# Designing a minibinder against a Kribbella N-acetyltransferase

The target was an N-acetyltransferase from Kribbella, or possibly one domain of it. Its site combined a helical face, an adjoining loop and outlying lysines.

Target sequence: MLIDPRPSDDPALTLLLDLALKELFTRYPDSPSTHWVDPATSFLVALDDGDGLGCIGLMPVHDGVGEIKRMFVHENHRGQGIARRLVASVEAVARHRGATSLRLATGTRQPEAVALYESLGYRAISPYGKYVHDPLARCYAKRLT

Starting 91-residue minibinder: GLEDVEVSGLSEDETDEALDRIVRDLKKAKSKEELKEKLELVVDKLSVSQARNIFLFLLHHGNPEIAYEAIAEVFGKKFPGFREYVERHRR

Modelled complex:
């Protein structure tokens, strides 16, 4: 398994992002949200023999703060530590880009994501940005130093 | 209306809100023809990534039968390969 940066039009990444979005629509059926991800987000993809196993996005670092977007592992490859490796890889990229902390938003209907981030040293924080007005959002952060 | 919605040059939060407003209006379309008219008002403002997002939203929250046809026609003219992308989502 190899974790590498991939451009936004990469076929493996595009498939994973479509699957991630479909899962969000399923988990939040009453939300009118597109769950849009800013195109400035850069992505890492976990690959095995050309198969996309999972992805994780990193928004540009501002004032030492990076933000994780769209962490997703293909349902057929879960429970194998891929998400932990994706988070570790994106933390390294964020440090290289000058981040001293990473934050993210997930939701009340994604308990496996919450458990993962907590196990990796992320702690709950007050909602930020658009998530201030989203009662289903749950925000987390970790110091990288 | 849709013709007045700004999508480019916005912050992430503002872009997300604009796209959410667009899809709420698109979801109201009752026919393929009505959906095509609405899509034509916004298609030139969208990136291919935003177009995929809108398509998937309409498949899961709207009327898939009219979404397949209208999206393939309008987005297929604007974005190379989009008709093929739409067809991959049919069963």

All structures and binding effects here were computed, not measured. Initially, binder helix 1 lay along the target's Pro32–Trp36 loop and reached its Lys69 and Lys130. Helix 3 spanned that loop and the target's Asp18–Phe25 face, while helix 5 met target Asp18. Each variant was compared with the baseline, the best design so far.

## Helix 1 and the rim of the site

With glutamine in place of binder Thr15, predicted affinity fell. Either side chain rested on target Trp36, but binder Glu12 lost its salt bridge to target Lys69, so the cost may have been indirect.

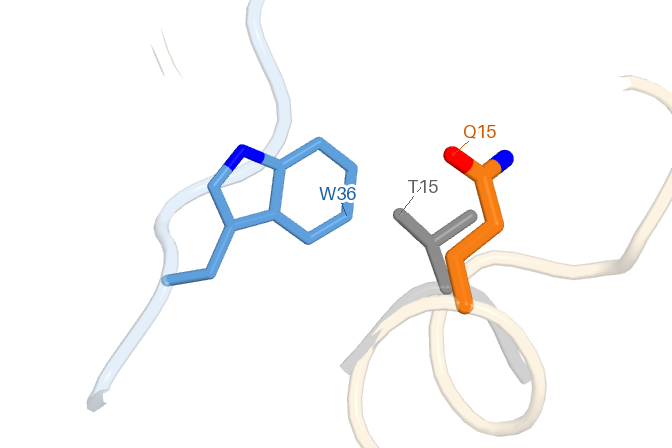
Glutamine in place of Thr15 near target Trp36, with the old side chain gray, the new one orange and target residues blue. These views use one predicted model apiece and draw its polar contacts as dashes; the discussion ignores those that don't recur across predictions.

Glutamate in place of binder Asp16, with alanine in place of Leu19, scored below the baseline. Glutamate kept the salt bridge to target Lys130 and added a hydrogen bond to Ser33. Alanine still touched target Trp36, and now Thr34, but its smaller nonpolar surface may have outweighed those gains.

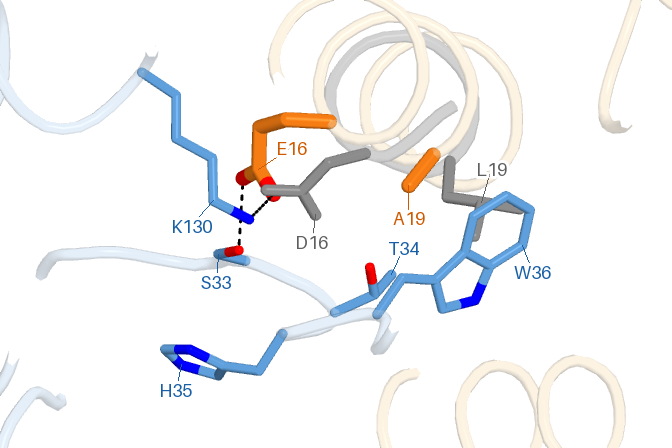
Glutamate in place of Asp16 and alanine in place of Leu19, near target Thr34, Trp36 and Lys130.

Aspartate in place of binder His61 was predicted to improve binding and became the baseline. Histidine had lain against target Phe25 and Pro29, whereas aspartate made no lasting contact. The benefit perhaps arose in helix 1, where Glu12 gained a salt bridge to target Lys130 and Asp20 a hydrogen bond to target Trp36, although some contacts with Thr34 disappeared.

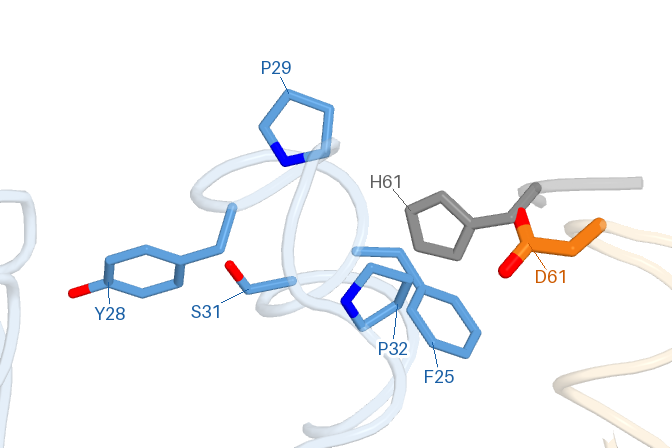
Aspartate in place of His61, near target Phe25, Pro29 and Pro32.

## Polar contacts and the Trp36 loop

Predicted affinity fell sharply with arginine in place of binder Tyr85. Tyrosine had packed against target Thr14 and Asp18, hydrogen-bonding to the latter. Arginine formed a hydrogen bond to Thr14 and a salt bridge to Asp18, but these apparently could not replace the ring's packing.

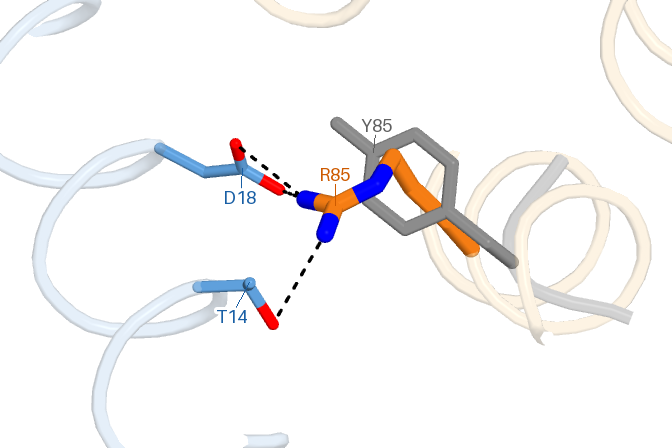
Arginine in place of Tyr85, beside target Thr14 and Asp18.

A variant with asparagine in place of binder Asp16 and threonine in place of Val48 was expected to be a weaker binder. Neutral asparagine stayed on target Trp36, but the salt bridges from binder positions 16 and 12 to target Lys130 vanished, a plausible cost. Position 48 had little target contact in either form.

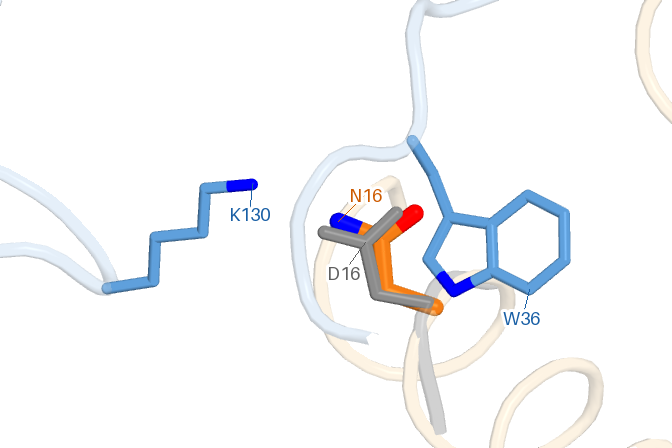
Asparagine in place of Asp16, near target Trp36 and Lys130.

Valine in place of binder Glu12, with phenylalanine in place of Tyr85, scored far below the baseline. No reliable binding arrangement emerged. The swaps removed the carboxylate that paired with target Lys69 and Lys130 and the hydroxyl that bonded to target Asp18; either loss could have mattered.

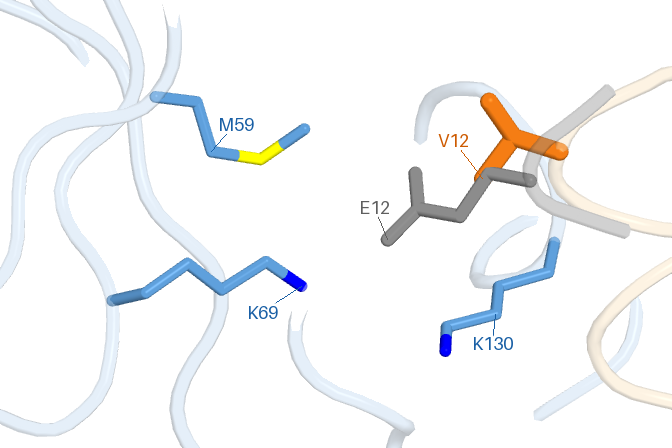
Valine in place of Glu12, near target Met59, Lys69 and Lys130.

Predicted binding was much weaker with valine in place of binder Asp16 and leucine in place of Phe57. Valine could not pair with target Lys130, while leucine kept target Phe25 and Trp36 but lost Pro32. Aromatic rings pack well against proline, which may explain part of the drop.

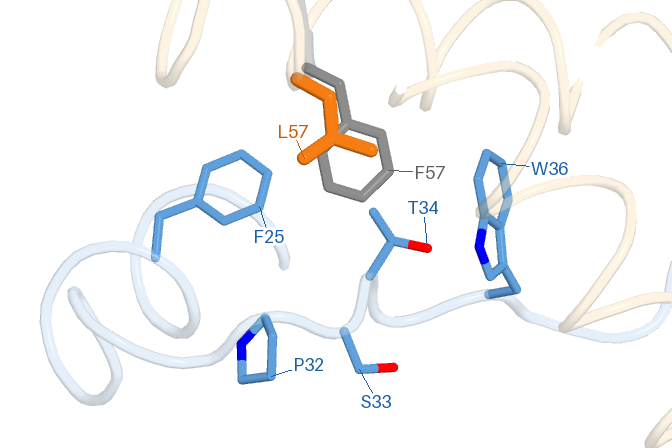
Leucine in place of Phe57, among target Phe25, Pro32 and Trp36.

Valine in place of binder Leu19 was predicted to impair binding severely, and the complex could not be modelled with confidence. Leucine had rested on target Trp36. Valine is shorter, branches close to the backbone and suits helices less well, so both reach and helix shape may have suffered.

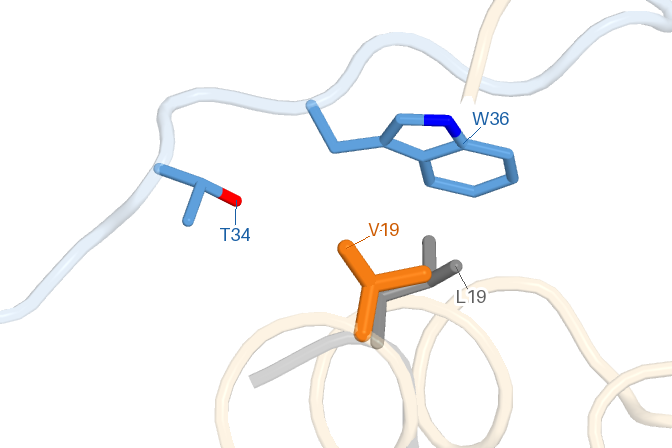
Valine in place of Leu19, near target Thr34 and Trp36.

## Helix 3 and its neighbors

With isoleucine in place of binder Arg52 and lysine in place of Leu56, predicted affinity fell steeply and the binder's placement became uncertain. Arginine had touched target Thr14 and hydrogen-bonded to the Ser8 backbone, which isoleucine's side chain cannot do. Leucine had packed against target Asp18 and Leu21, where a charge might be costly to bury.

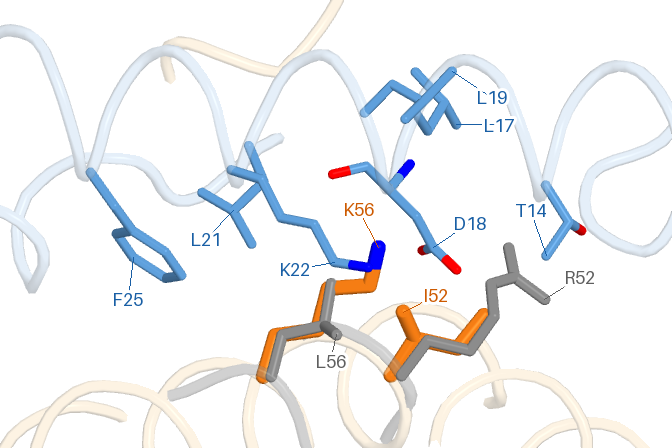
Lysine in place of Leu56 and isoleucine in place of Arg52, overlaid on the earlier design's pose near target Thr14, Asp18 and Leu21.

Threonine in place of binder Ser49 scored about level with the baseline and was not kept. Serine had only grazed target Pro39, and threonine only grazed Ser8, suggesting a peripheral position.

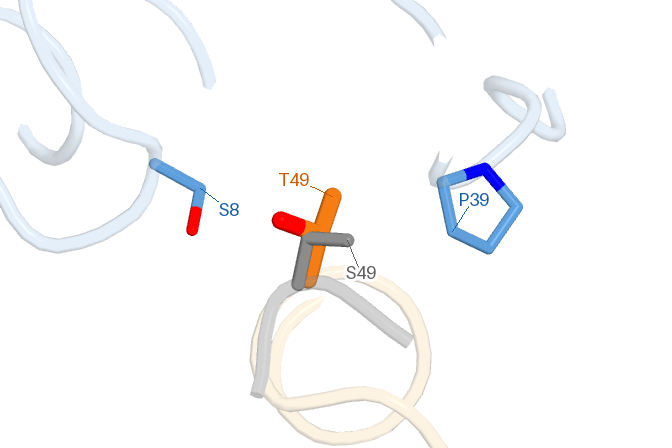
Threonine in place of Ser49, near target Ser8 and Pro39.

Predicted affinity rose with threonine in place of binder Asp16 and phenylalanine in place of Asp61, and both entered the baseline. Phenylalanine settled against target Phe25, Pro29 and Pro32, a nonpolar patch that aspartate had left uncovered. Threonine merely brushed the target, so the salt bridge from position 16 to Lys130 was dispensable here. Binder Glu12 also gained a hydrogen bond to the target's Asp38 backbone. The ring was a likely contributor, though the swaps were not separated.

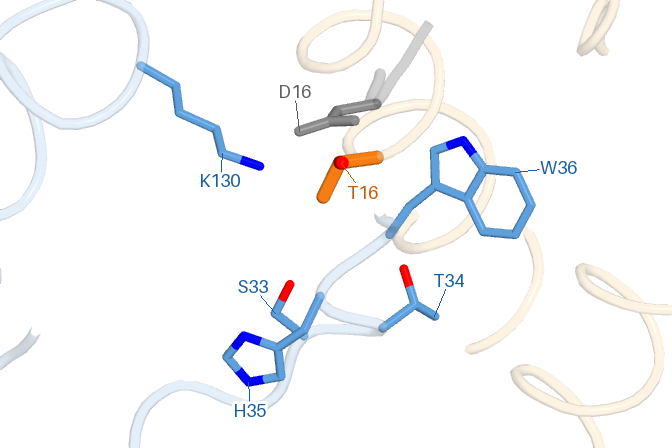
Threonine in place of Asp16, near target Ser33 through Trp36 and Lys130.

Aspartate in place of binder Asn53 was predicted to impair binding. Packing against target Leu21 and Trp36 persisted, but the hydrogen bond to the Thr34 backbone was lost. Aspartate lacks asparagine's donor group and brought negative charge near target Asp18, both probable penalties.

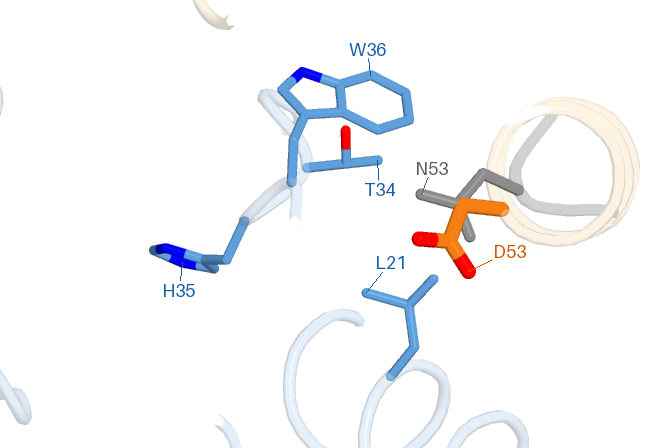
Aspartate in place of Asn53, near target Leu21, Thr34 and Trp36.

Threonine in place of binder Arg52, with lysine in place of His60, was expected to give a much weaker binder. Threonine lost arginine's contact with target Thr14. Histidine had packed against target Phe25 and Thr26, whereas lysine scarcely reached Phe25. Reduced packing at either end of this face could have been responsible.

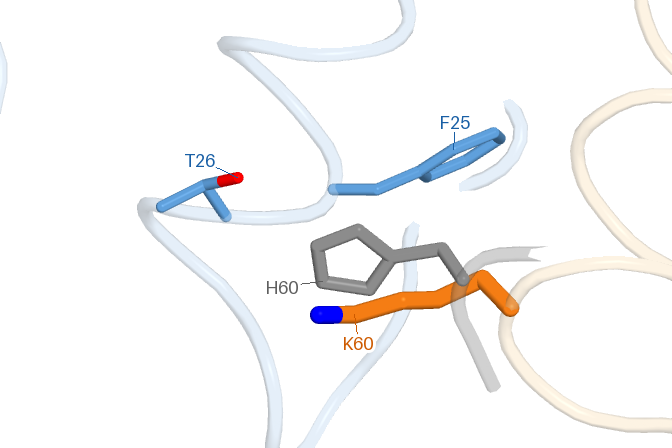
Lysine in place of His60, near target Phe25 and Thr26.

Predicted binding was essentially unchanged with aspartate in place of binder Ser49, so serine stayed. In this comparison both touched target Trp36, and the position seemed to tolerate a charge.

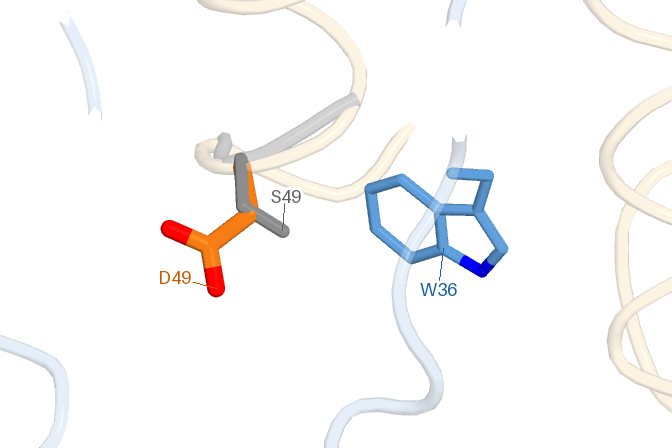
Aspartate in place of Ser49, beside target Trp36.

## The target loop and its flanking patches

Serine in place of binder Glu12, with threonine in place of Asp20, scored far below the baseline. Serine lost the salt bridge to target Lys69 and the hydrogen bond to the Asp38 backbone. Threonine still bonded to the target's Thr34 backbone, but not to the Ser33 and Thr34 side chains. Either carboxylate, or both, may have anchored helix 1.

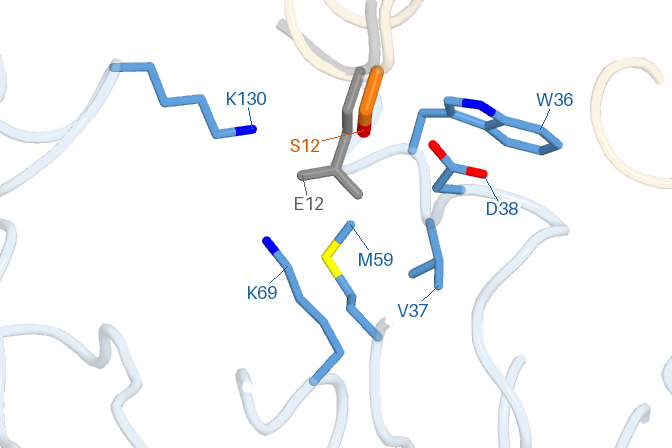
Serine in place of Glu12, near target Asp38, Lys69 and Lys130.

Predicted affinity fell with methionine in place of binder Leu19 and tyrosine in place of Phe61. Methionine kept target Thr34 but left Trp36. Tyrosine gained a hydrogen bond to the target's Phe25 backbone while losing Pro29. The new bond apparently did not repay the lost packing.

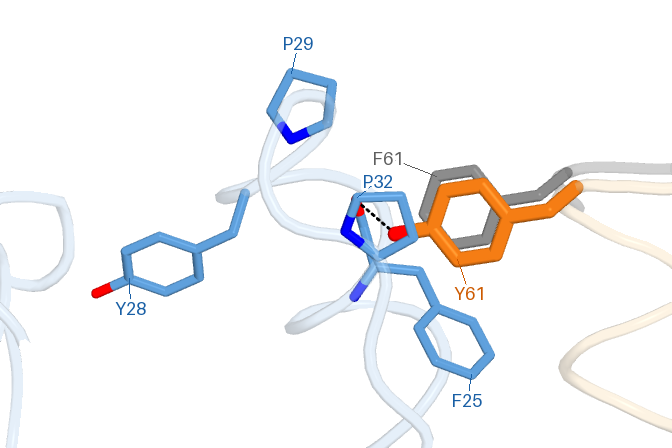
Tyrosine in place of Phe61, near target Phe25, Pro29 and Pro32.

Methionine in place of binder Phe61, as a lone swap, was expected to make a weaker binder. It reached target Phe25 and Pro29 but not Pro32, and binder Arg52 and His60 lost target Thr14 and Thr26, respectively. A flat ring probably fitted this patch better than a flexible chain.

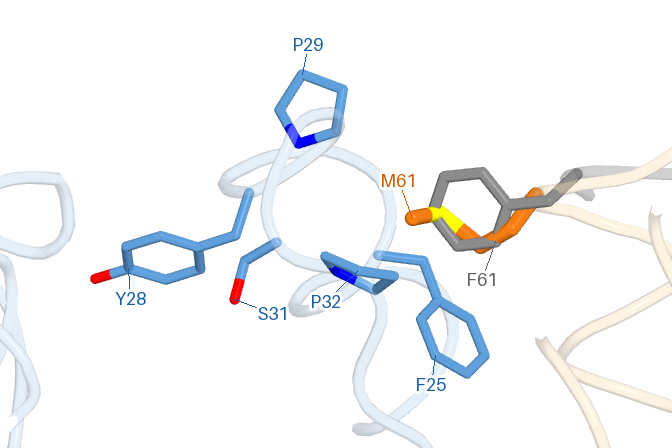
Methionine in place of Phe61, near target Phe25, Pro29 and Pro32.

With threonine in place of binder Asp13 and leucine in place of Phe61, predicted binding was far weaker. Threonine preserved the hydrogen bond to the target's Lys130 backbone, but leucine made no stable contact, and binder Glu12 lost its bond to the target's Asp38 backbone. This pointed toward the missing ring without isolating it.

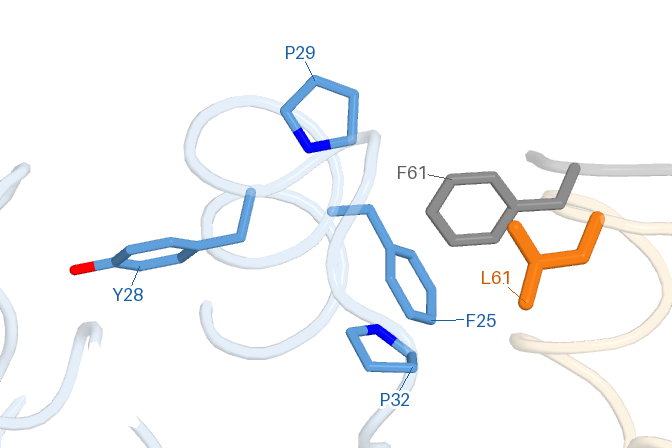
Leucine in place of Phe61, near target Phe25, Pro29 and Pro32.

Tyrosine in place of binder Asp13 left predicted affinity about the same and was not adopted. It gave up the hydrogen bond to the target's Lys130 backbone and packed against Lys130 and His133, perhaps an even trade.

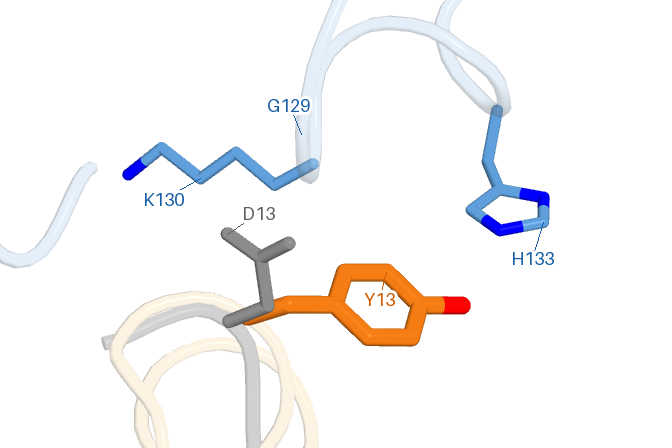
Tyrosine in place of Asp13, near target Gly129, Lys130 and His133.

## The whole interface

The best design carried threonine in place of Asp16 and phenylalanine in place of the original His61. It scored far above the starting design, with a confidently predicted interface.

Final sequence: GLEDVEVSGLSEDETTEALDRIVRDLKKAKSKEELKEKLELVVDKLSVSQARNIFLFLLHFGNPEIAYEAIAEVFGKKFPGFREYVERHRR

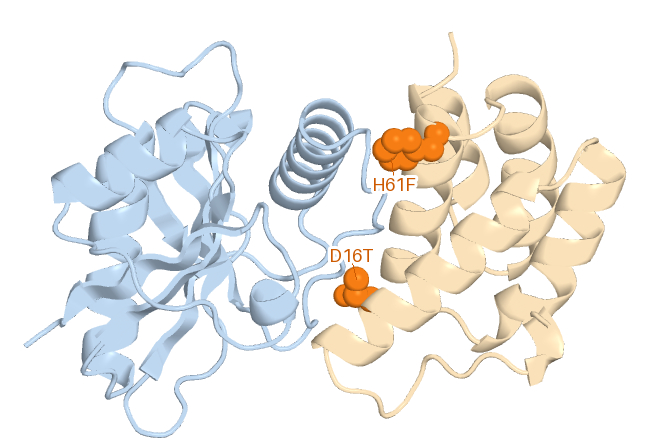
The final complex, with the target pale blue, the binder pale orange and side chains that differ from the start as orange spheres.

The predictions favored ring-based packing on the target's Phe25 and nearby prolines. Phenylalanine at binder position 61 had the clearest support, while Phe57 and His60 were changed only in paired swaps. Other favored packing residues were binder Leu19 against target Trp36, Tyr85 against target Asp18 and, less certainly, Arg52 and Leu56 along the target helix.

For polar contacts, the predictions favored a neutral hydrogen-bond donor at binder position 53 for the target's Thr34 backbone. Paired swaps also supported carboxylates at position 12, facing target Lys69, and position 20, facing target Ser33 and Thr34. Threonine served at positions 15 and 16, while positions 13 and 49 tolerated some change.

The predictions argued against shortening binder Leu19, placing negative charge at position 53, or trading the rings at positions 61 and 85 for flexible chains, even when a new salt bridge was on offer.